# Fitting a nanobody to an aromatic, positively charged surface

How can one binder cover exposed aromatic rings while also satisfying the charges beside them? The site considered here, on the HTH TFE/IIEalpha-type domain of transcription factor E from Methanococcus aeolicus, mixes tyrosines and tryptophans with lysines and arginines. Burying the rings sheds water favorably, but burying a polar group without a partner carries a cost.

Target sequence: NNPIIQQVLLEILGDDINGFNVLEALTELTEVTDDEISRQLDLKLNTVRKLLYKLYDARLVDYNREKDEETNWYSYTWRATFTKLP

Starting nanobody (VHH): EVQLVESGGGLVQPGGSLTLSCAASGFDFSFGQMAWYRQAPGKKRELVAGIDVFGLTEYMDSVKGRFTISRDNAKNSVYLQMNSLRAEDTAVYYCATEGVDSDGFLIPSSDLWGQGTLVTVSS

Predicted structure:
């Protein structure tokens, strides 16, 4: 319902329904991994990561990272920033 | 086919410098984490430096201030600038990635090692 947010989404995502679906998934889940989004939306992990990074650059999503002690790679959990807005 | 090819190693005197390079192919490098590991004979492979998809870096304590990891996504390459080298830095250096193949499947990072490049620091 915020026309400024809708205009920003159109500018960033255009008509890409996958980007809107990623955002919708994040509003329904509080903290999720890119792999969980990939499975839920049946999208390739690369596609999900590309969309998340676009949304991050636009400040519509944010992340926490933790190091996995067994692999030494970072794991990222994502959240929508606008769940902090009315 | 995913490949990691390290280069730039060699024999160098203490206090010297080397630049290691790692060329990656067969996956979308822009969306993967990259790291340098090293392994001296008879020792465990240890994380030396890492760089994530946003460019945030980390380093093992003994190399902080001396080593710099960087990436060039346009060239599918990661680098390790090593300055003020010490004898204890002698090891085979490996680059590693957490990435996704061209078909969009997650590549297990434990299965993605190159052949490594030897760095010898000796007077």
């Amino acid at each position: 319902n915020n026309p400024i947010i809708q205009q920003v989404l159109l500018e960033i995502l255009g008509d890409d329904i996958n980007g809107f679906n990623v955002l919708e998934a994040l509003t329904e889940l509080t903290e999720v991994t890119d792999d969980e989004i990939s499975r839920q939306l049946d999208l390739k992990l690369n596609t999900v990561r590309k969309l998340l990074y676009k949304l991050y650059d636009a400040r519509l999503v944010d992340y926490n990272r933790e190091k996995d002690e067994e692999t030494n790679w970072y794991s990222y959990t994502w959240r929508a920033t606008f769940t902090k807005l009315p | 086919e995913v490949q990691l090819v390290e280069s730039g190693g060699g024999l160098v005197q203490p206090g010297g410098s080397l630049t290691l390079s790692c060329a990656a192919s067969g996956f979308d490098f822009s969306f993967g984490q990259m790291a340098w590991y090293r392994q001296a004979p008879g020792k465990k492979r240890e994380l030396v430096a890492g760089i994530d998809v946003f460019g945030l870096t980390e380093y093992m304590d003994s190399v902080k201030g001396r080593f710099t990891i960087s990436r060039d996504n346009a060239k599918n390459s990661v680098y390790l600038q090593m300055n003020s080298l010490r004898a204890e830095d002698t090891a085979v250096y490996y680059c590693a990635t957490e990435g996704v193949d061209s078909d969009g499947f997650l590549i297990p990072s434990s299965d993605l090692w190159g052949q490594g490049t030897l760095v010898t620091v000796s007077s």

Every structure and verdict here comes from prediction, with no affinity measured. Each variant is compared with the reference, the best design so far, which is initially the starting nanobody. Numbering is sequential along each chain rather than by an antibody scheme, and residues belong to the binder unless marked as the target's.

## CDR3 and CDR1

Q: E98 forms a salt bridge with target R49 and lies against target W73, while V100 touches target L45 and N46. What does E98Y/V100I do?

A: The pair is predicted to destabilize the complex. The variant cannot be placed reliably, so its contacts are unknown. A bulky tyrosine may fit poorly beside the tryptophan, but this trial cannot separate the mutations.

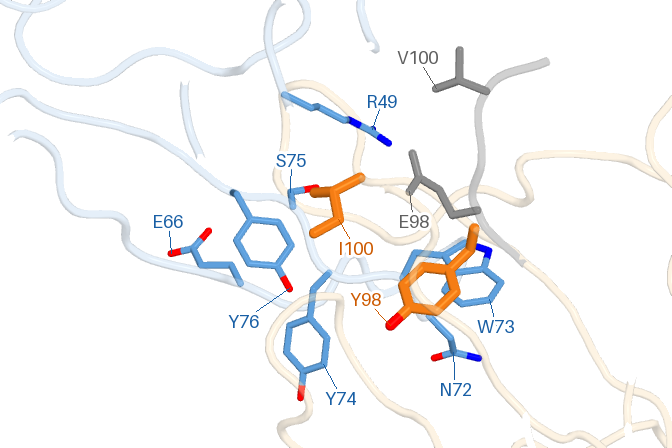
E98Y/V100I is laid onto the reference pose near target R49 and W73, with old side chains gray, new ones orange and target residues blue. Here and below, any dashes link polar atoms that lie close in one sampled model; the text goes by what most predictions agree on, which may be fewer bonds.

Q: Q33 rests against target W73 and Y74 and hydrogen-bonds to the latter's backbone, whereas G104 only grazes target K44 and L45. How does Q33V/G104N fare?

A: It is expected to reduce affinity, and no dependable binding geometry emerges. Valine cannot supply glutamine's side-chain hydrogen bond, a plausible cause, though replacing a flexible glycine could also matter.

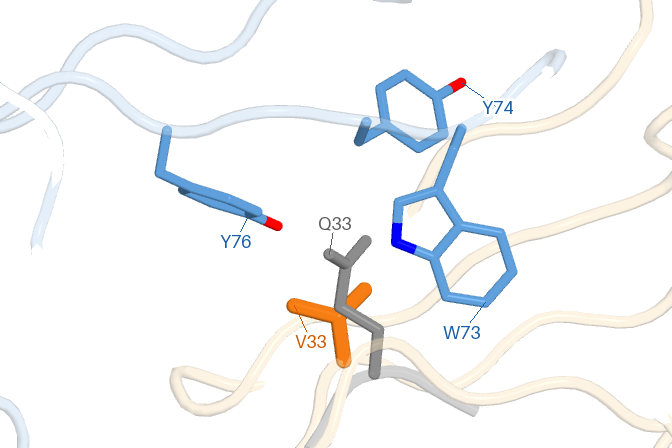
Q33V is shown with target W73, Y74 and Y76.

Q: What happens with V100I alone, which enlarges the side chain beside target L45 and N46?

A: Predicted affinity is essentially unchanged, so valine stays. Isoleucine keeps those neighbors and also reaches target R49, to no evident benefit. Its neutrality points to E98Y as the likely liability in the first trial.

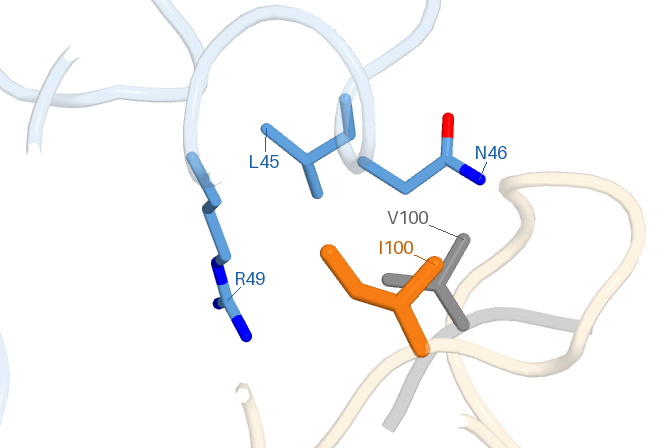
V100I appears beside target L45, N46 and R49.

Q: D28 has no lasting contact with the target. Does removing its charge through D28N matter?

A: The complex is predicted to be about as stable, and the reference stands. N28 brushes target N46, while E98 loses its salt bridge to target R49. That bridge may therefore be dispensable, which would make tyrosine's bulk the better explanation for E98Y.

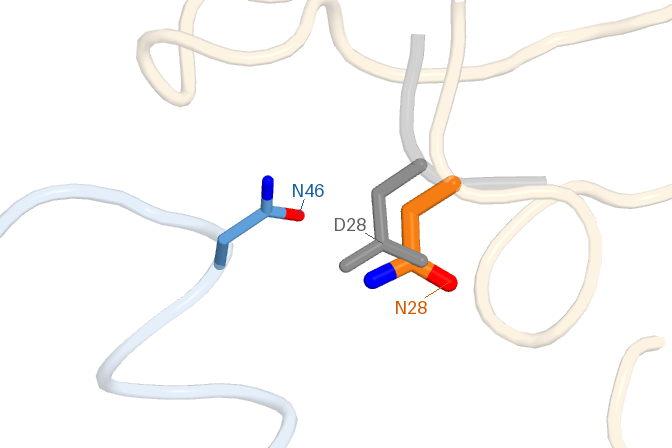
D28N is drawn with target N46.

Q: D103 makes only glancing contact with target K44. What follows from D103Q?

A: Expected affinity holds level, and the mutation is not kept. Glutamine skims the same lysine, suggesting that the aspartate's charge contributes little at this edge.

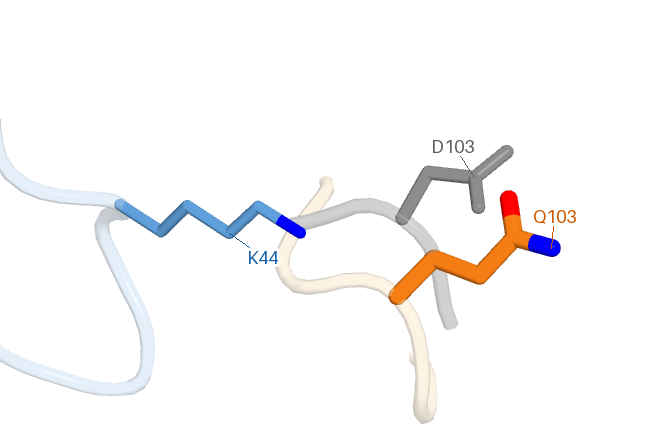
D103Q is shown near target K44.

## CDR2 and the target's aromatic face

Q: D52 forms a salt bridge with target R65 and both touches and hydrogen-bonds to target Y76. G104 sits at the fringe of target K44 and L45. What does D52G/G104P do?

A: It is predicted to destabilize the complex severely, leaving no trustworthy pose. Glycine removes the carboxylate serving both polar partners, and proline restricts the CDR3 backbone. Either could be responsible.

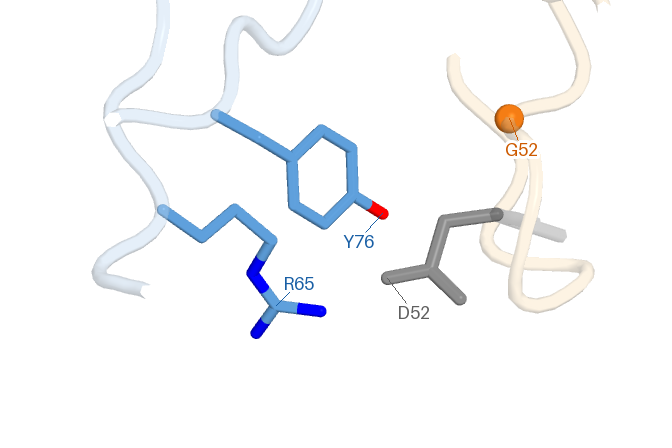
D52G appears with target R65 and Y76.

Q: F31 lies along target R49, K50 and Y53, with a backbone hydrogen bond to that arginine. F54 nestles among target Y53, Y56, Y63, Y76 and W78. How does F31E/F54Y compare?

A: These mutations are expected to reduce affinity, and the binding geometry is uncertain. Glutamate may be costly to bury even near positive charges, or tyrosine's hydroxyl may crowd the aromatic pocket.

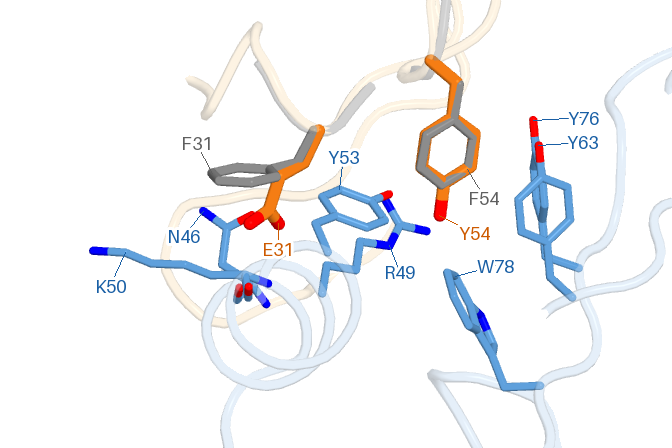
F31E/F54Y is overlaid on the reference pose among target R49, K50, Y53, Y63, Y76 and W78.

Q: E58 pairs its charge with target K67 and lies against target Y74, hydrogen-bonding to it. What is the effect of E58P?

A: Proline is predicted to destabilize the complex. No reliable pose is available, and the cause could be the lost polar interactions, a distorted backbone, or both.

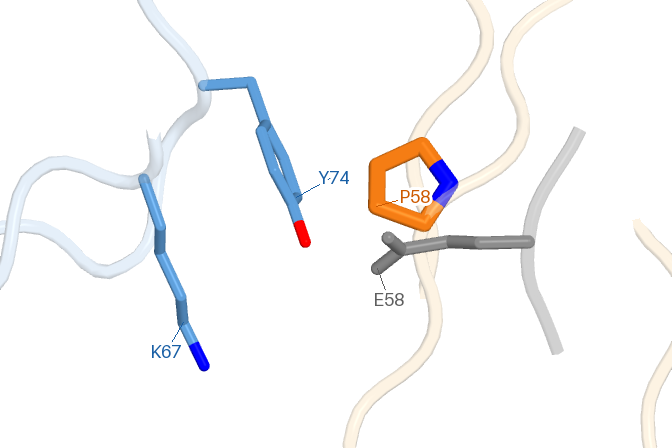
E58P is drawn beside target K67 and Y74.

Q: F54 occupies the target's aromatic pocket, and S109 touches and hydrogen-bonds to target W73. What comes of F54N/S109G?

A: The pair is expected to enhance affinity and becomes the reference. N54 contacts target Y53 and Y63, hydrogen-bonding to the latter, while G109 has no steady partner. Q33 gains target Y76, F105 gains target K44 and N46, and V100 releases target N46. Glycine may let CDR3 settle differently, but neither mutation is tested alone here.

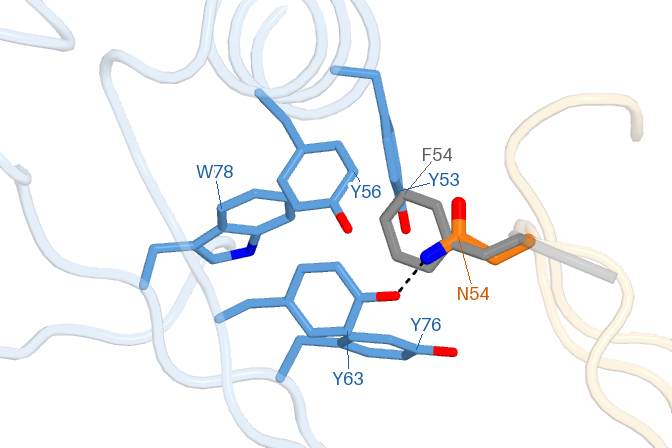
F54N is shown among target Y53, Y56, Y63, Y76 and W78.

Q: N54 now meets target Y53 and Y63, and S110 scarcely reaches target W73. What does N54M/S110D change?

A: Predicted stability stays about the same, so neither mutation is retained. Methionine touches target Y53 and Y56 without the hydrogen bond. D111 gains contact with target W73, and P108 loses contact with target D35. These exchanges may roughly cancel.

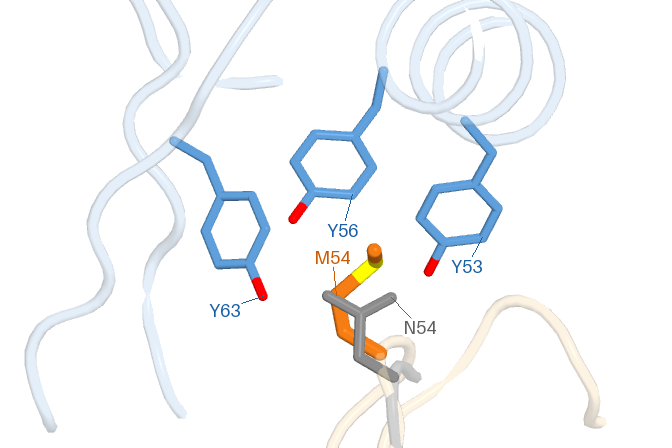
N54M appears with target Y53, Y56 and Y63.

Q: Q33 touches target W73, Y74 and Y76 and hydrogen-bonds to the target backbone, while D52 engages target R65 and Y76. How does Q33I/D52Y fare?

A: It is expected to reduce affinity sharply, and the variant has no credible placement. Greasier side chains might seem suited to an aromatic face, but these probably sacrifice well-aimed polar interactions and may also clash.

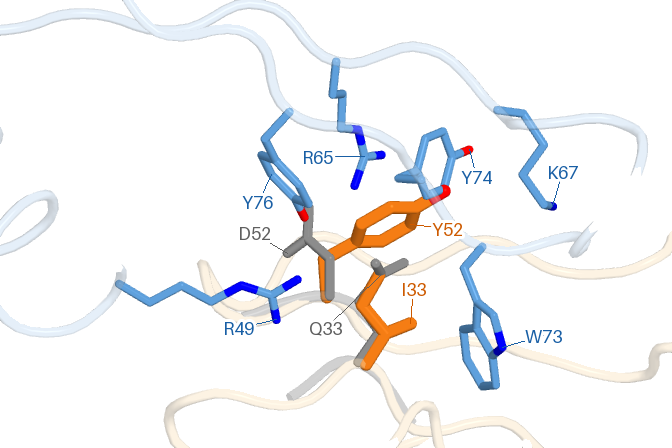
Q33I/D52Y is laid onto the reference pose near target R65, W73, Y74 and Y76.

Q: With Q33 bonded to the backbone of target Y74 and V53 leaning on target Y53, what does Q33V/V53I do?

A: This pair is predicted to destabilize the complex greatly, and its contacts cannot be assigned. Every replacement of Q33 so far accompanies a loss, which suggests that its hydrogen bond matters, although each comes with a second mutation.

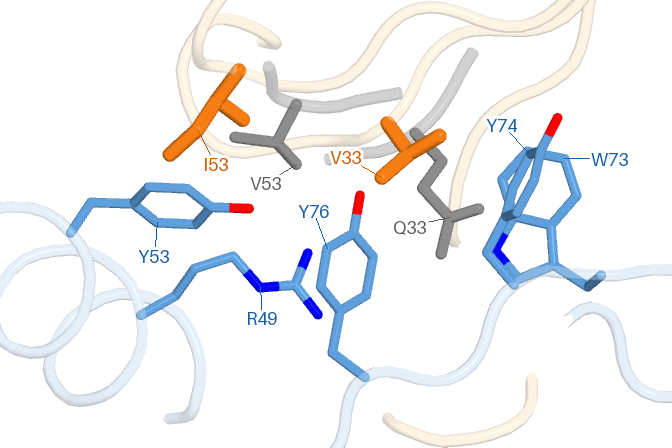
Q33V/V53I is drawn with target Y53, W73, Y74 and Y76.

## Along the target helix

Q: In the reference, F31 touches target R49 and K50, and F105 touches target K44 and N46. What results from F31L/F105Q?

A: Together they are predicted to stabilize the complex, and both enter the reference. L31 contacts target N46 and K50 and preserves the backbone hydrogen bond to target R49. Q105 retains only target N46. Leucine may fit the helix more comfortably than a rigid ring, though the contacts do not show which mutation helps.

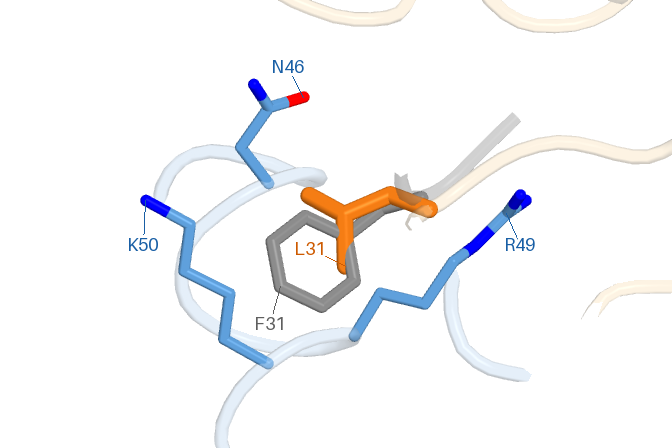
F31L is shown against target N46, R49 and K50.

Q: N54 now touches target Y53 and hydrogen-bonds to target Y63. What happens when N54F restores the starting residue?

A: The mutation is expected to enhance affinity and is carried forward. The ring contacts target Y53, Y56, Y63, Y76 and W78. L31 adds packing and a backbone hydrogen bond with target Y53, and framework L47 reaches target N72. Filling the pocket apparently outweighs asparagine's hydrogen bond. The earlier gain from F54N/S109G thus probably comes from S109G, although the surrounding sequence differs.

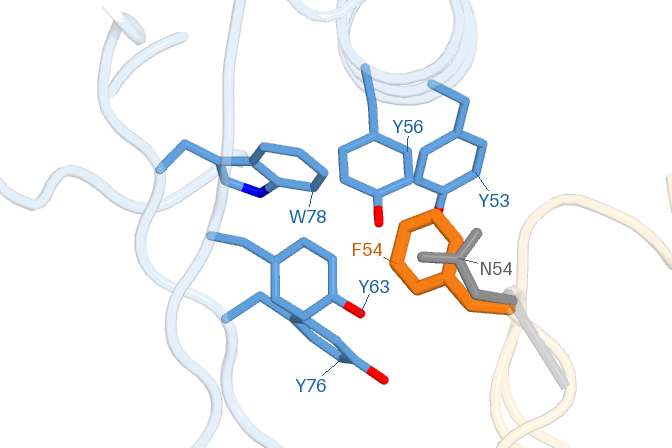
N54F appears among target Y53, Y56, Y63, Y76 and W78.

## The rim of the interface

Q: Q105 lies against target N46, and D111 both touches and hydrogen-bonds to target W73. What does Q105F/D111S do?

A: Expected affinity hardly moves, and the reference remains. F105 contacts target K44 instead, S111 keeps the hydrogen bond without the packing, and L47 loses target N72. A short polar side chain seems sufficient at position 111.

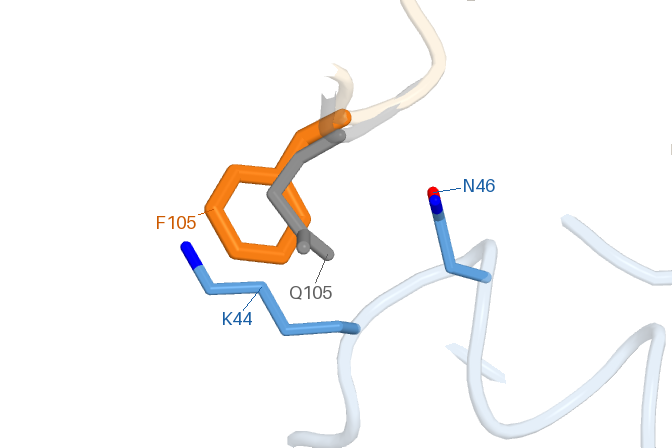
Q105F is drawn with target K44 and N46.

Q: L56 rests on target R65, while D111 engages target W73. How does L56K/D111E compare?

A: The pair is predicted to destabilize the complex strongly. Yet K56 still touches target R65 and adds a hydrogen bond to target Y63, and E111 preserves aspartate's contacts. L31 gains packing with target R49 and E58 a hydrogen bond to target Y74, while Q105 loses target N46. Repulsion between lysine and arginine may outweigh the additions, and E111 may share the blame.

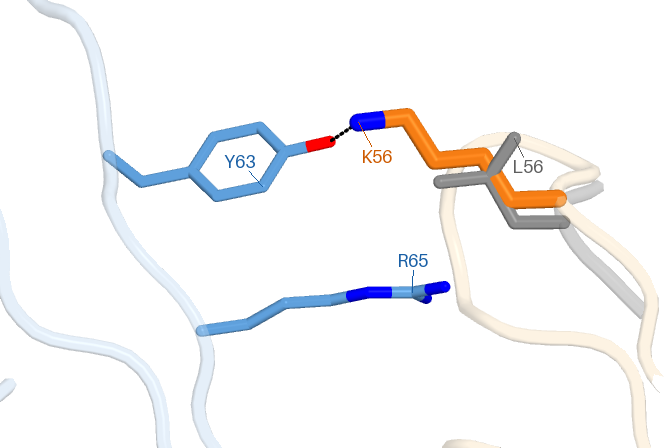
L56K is shown beside target Y63 and R65.

Q: Starting again from Q105 on target N46 and D111 on target W73, what follows from Q105F/D111E?

A: It is expected to reduce affinity. F105 has no persistent contact, E111 still touches and hydrogen-bonds to target W73, and G104 loses its backbone hydrogen bond to target N46. Only position 111 distinguishes this variant from the neutral Q105F/D111S, so glutamate's extra length may be displacing CDR3.

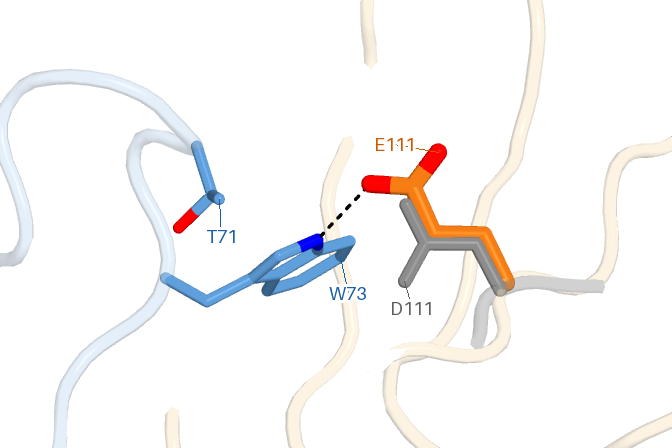
D111E appears with target T71 and W73.

## The whole interface

The best design is the reference established by N54F, which differs from the start by F31L/F105Q/S109G. Together these mutations are predicted to stabilize the complex substantially, with moderate confidence in the modelled interface.

Final nanobody: EVQLVESGGGLVQPGGSLTLSCAASGFDFSLGQMAWYRQAPGKKRELVAGIDVFGLTEYMDSVKGRFTISRDNAKNSVYLQMNSLRAEDTAVYYCATEGVDSDGQLIPGSDLWGQGTLVTVSS

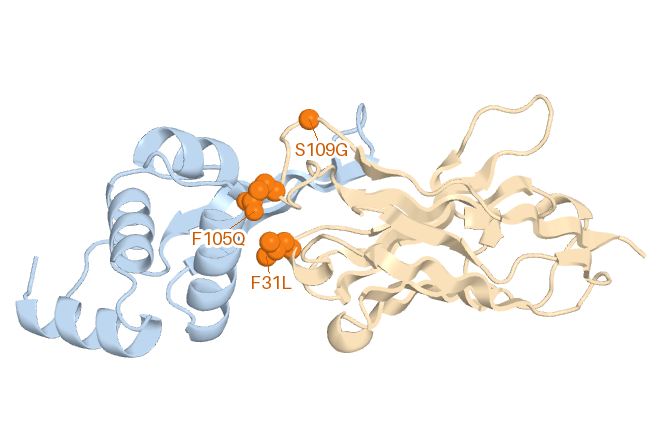
The final complex is shown with the target pale blue, the binder pale orange and side chains that differ from the start as orange spheres.

What does this target want from a binder? The predictions favor phenylalanine at position 54 in the aromatic pocket, supported by specific polar partners: Q33 for the backbone of target Y74, D52 for target R65 and Y76, and E58 for target K67. They also favor leucine at 31 along the helix, tested together with glutamine at 105, and an uncharged leucine at 56 against target R65. Around target W73, they support glutamate at 98, probably glycine at 109, and a short polar residue at 111. Conservative changes at 28, 100 and 103 make little predicted difference.

The predictions argue against proline at 58, tyrosine at 98 and glutamate at 111. On the less direct evidence of paired mutations, they also discourage branched hydrophobic residues at 33, removal of the carboxylate at 52, replacement of glycine at 104, and a positive charge at 56.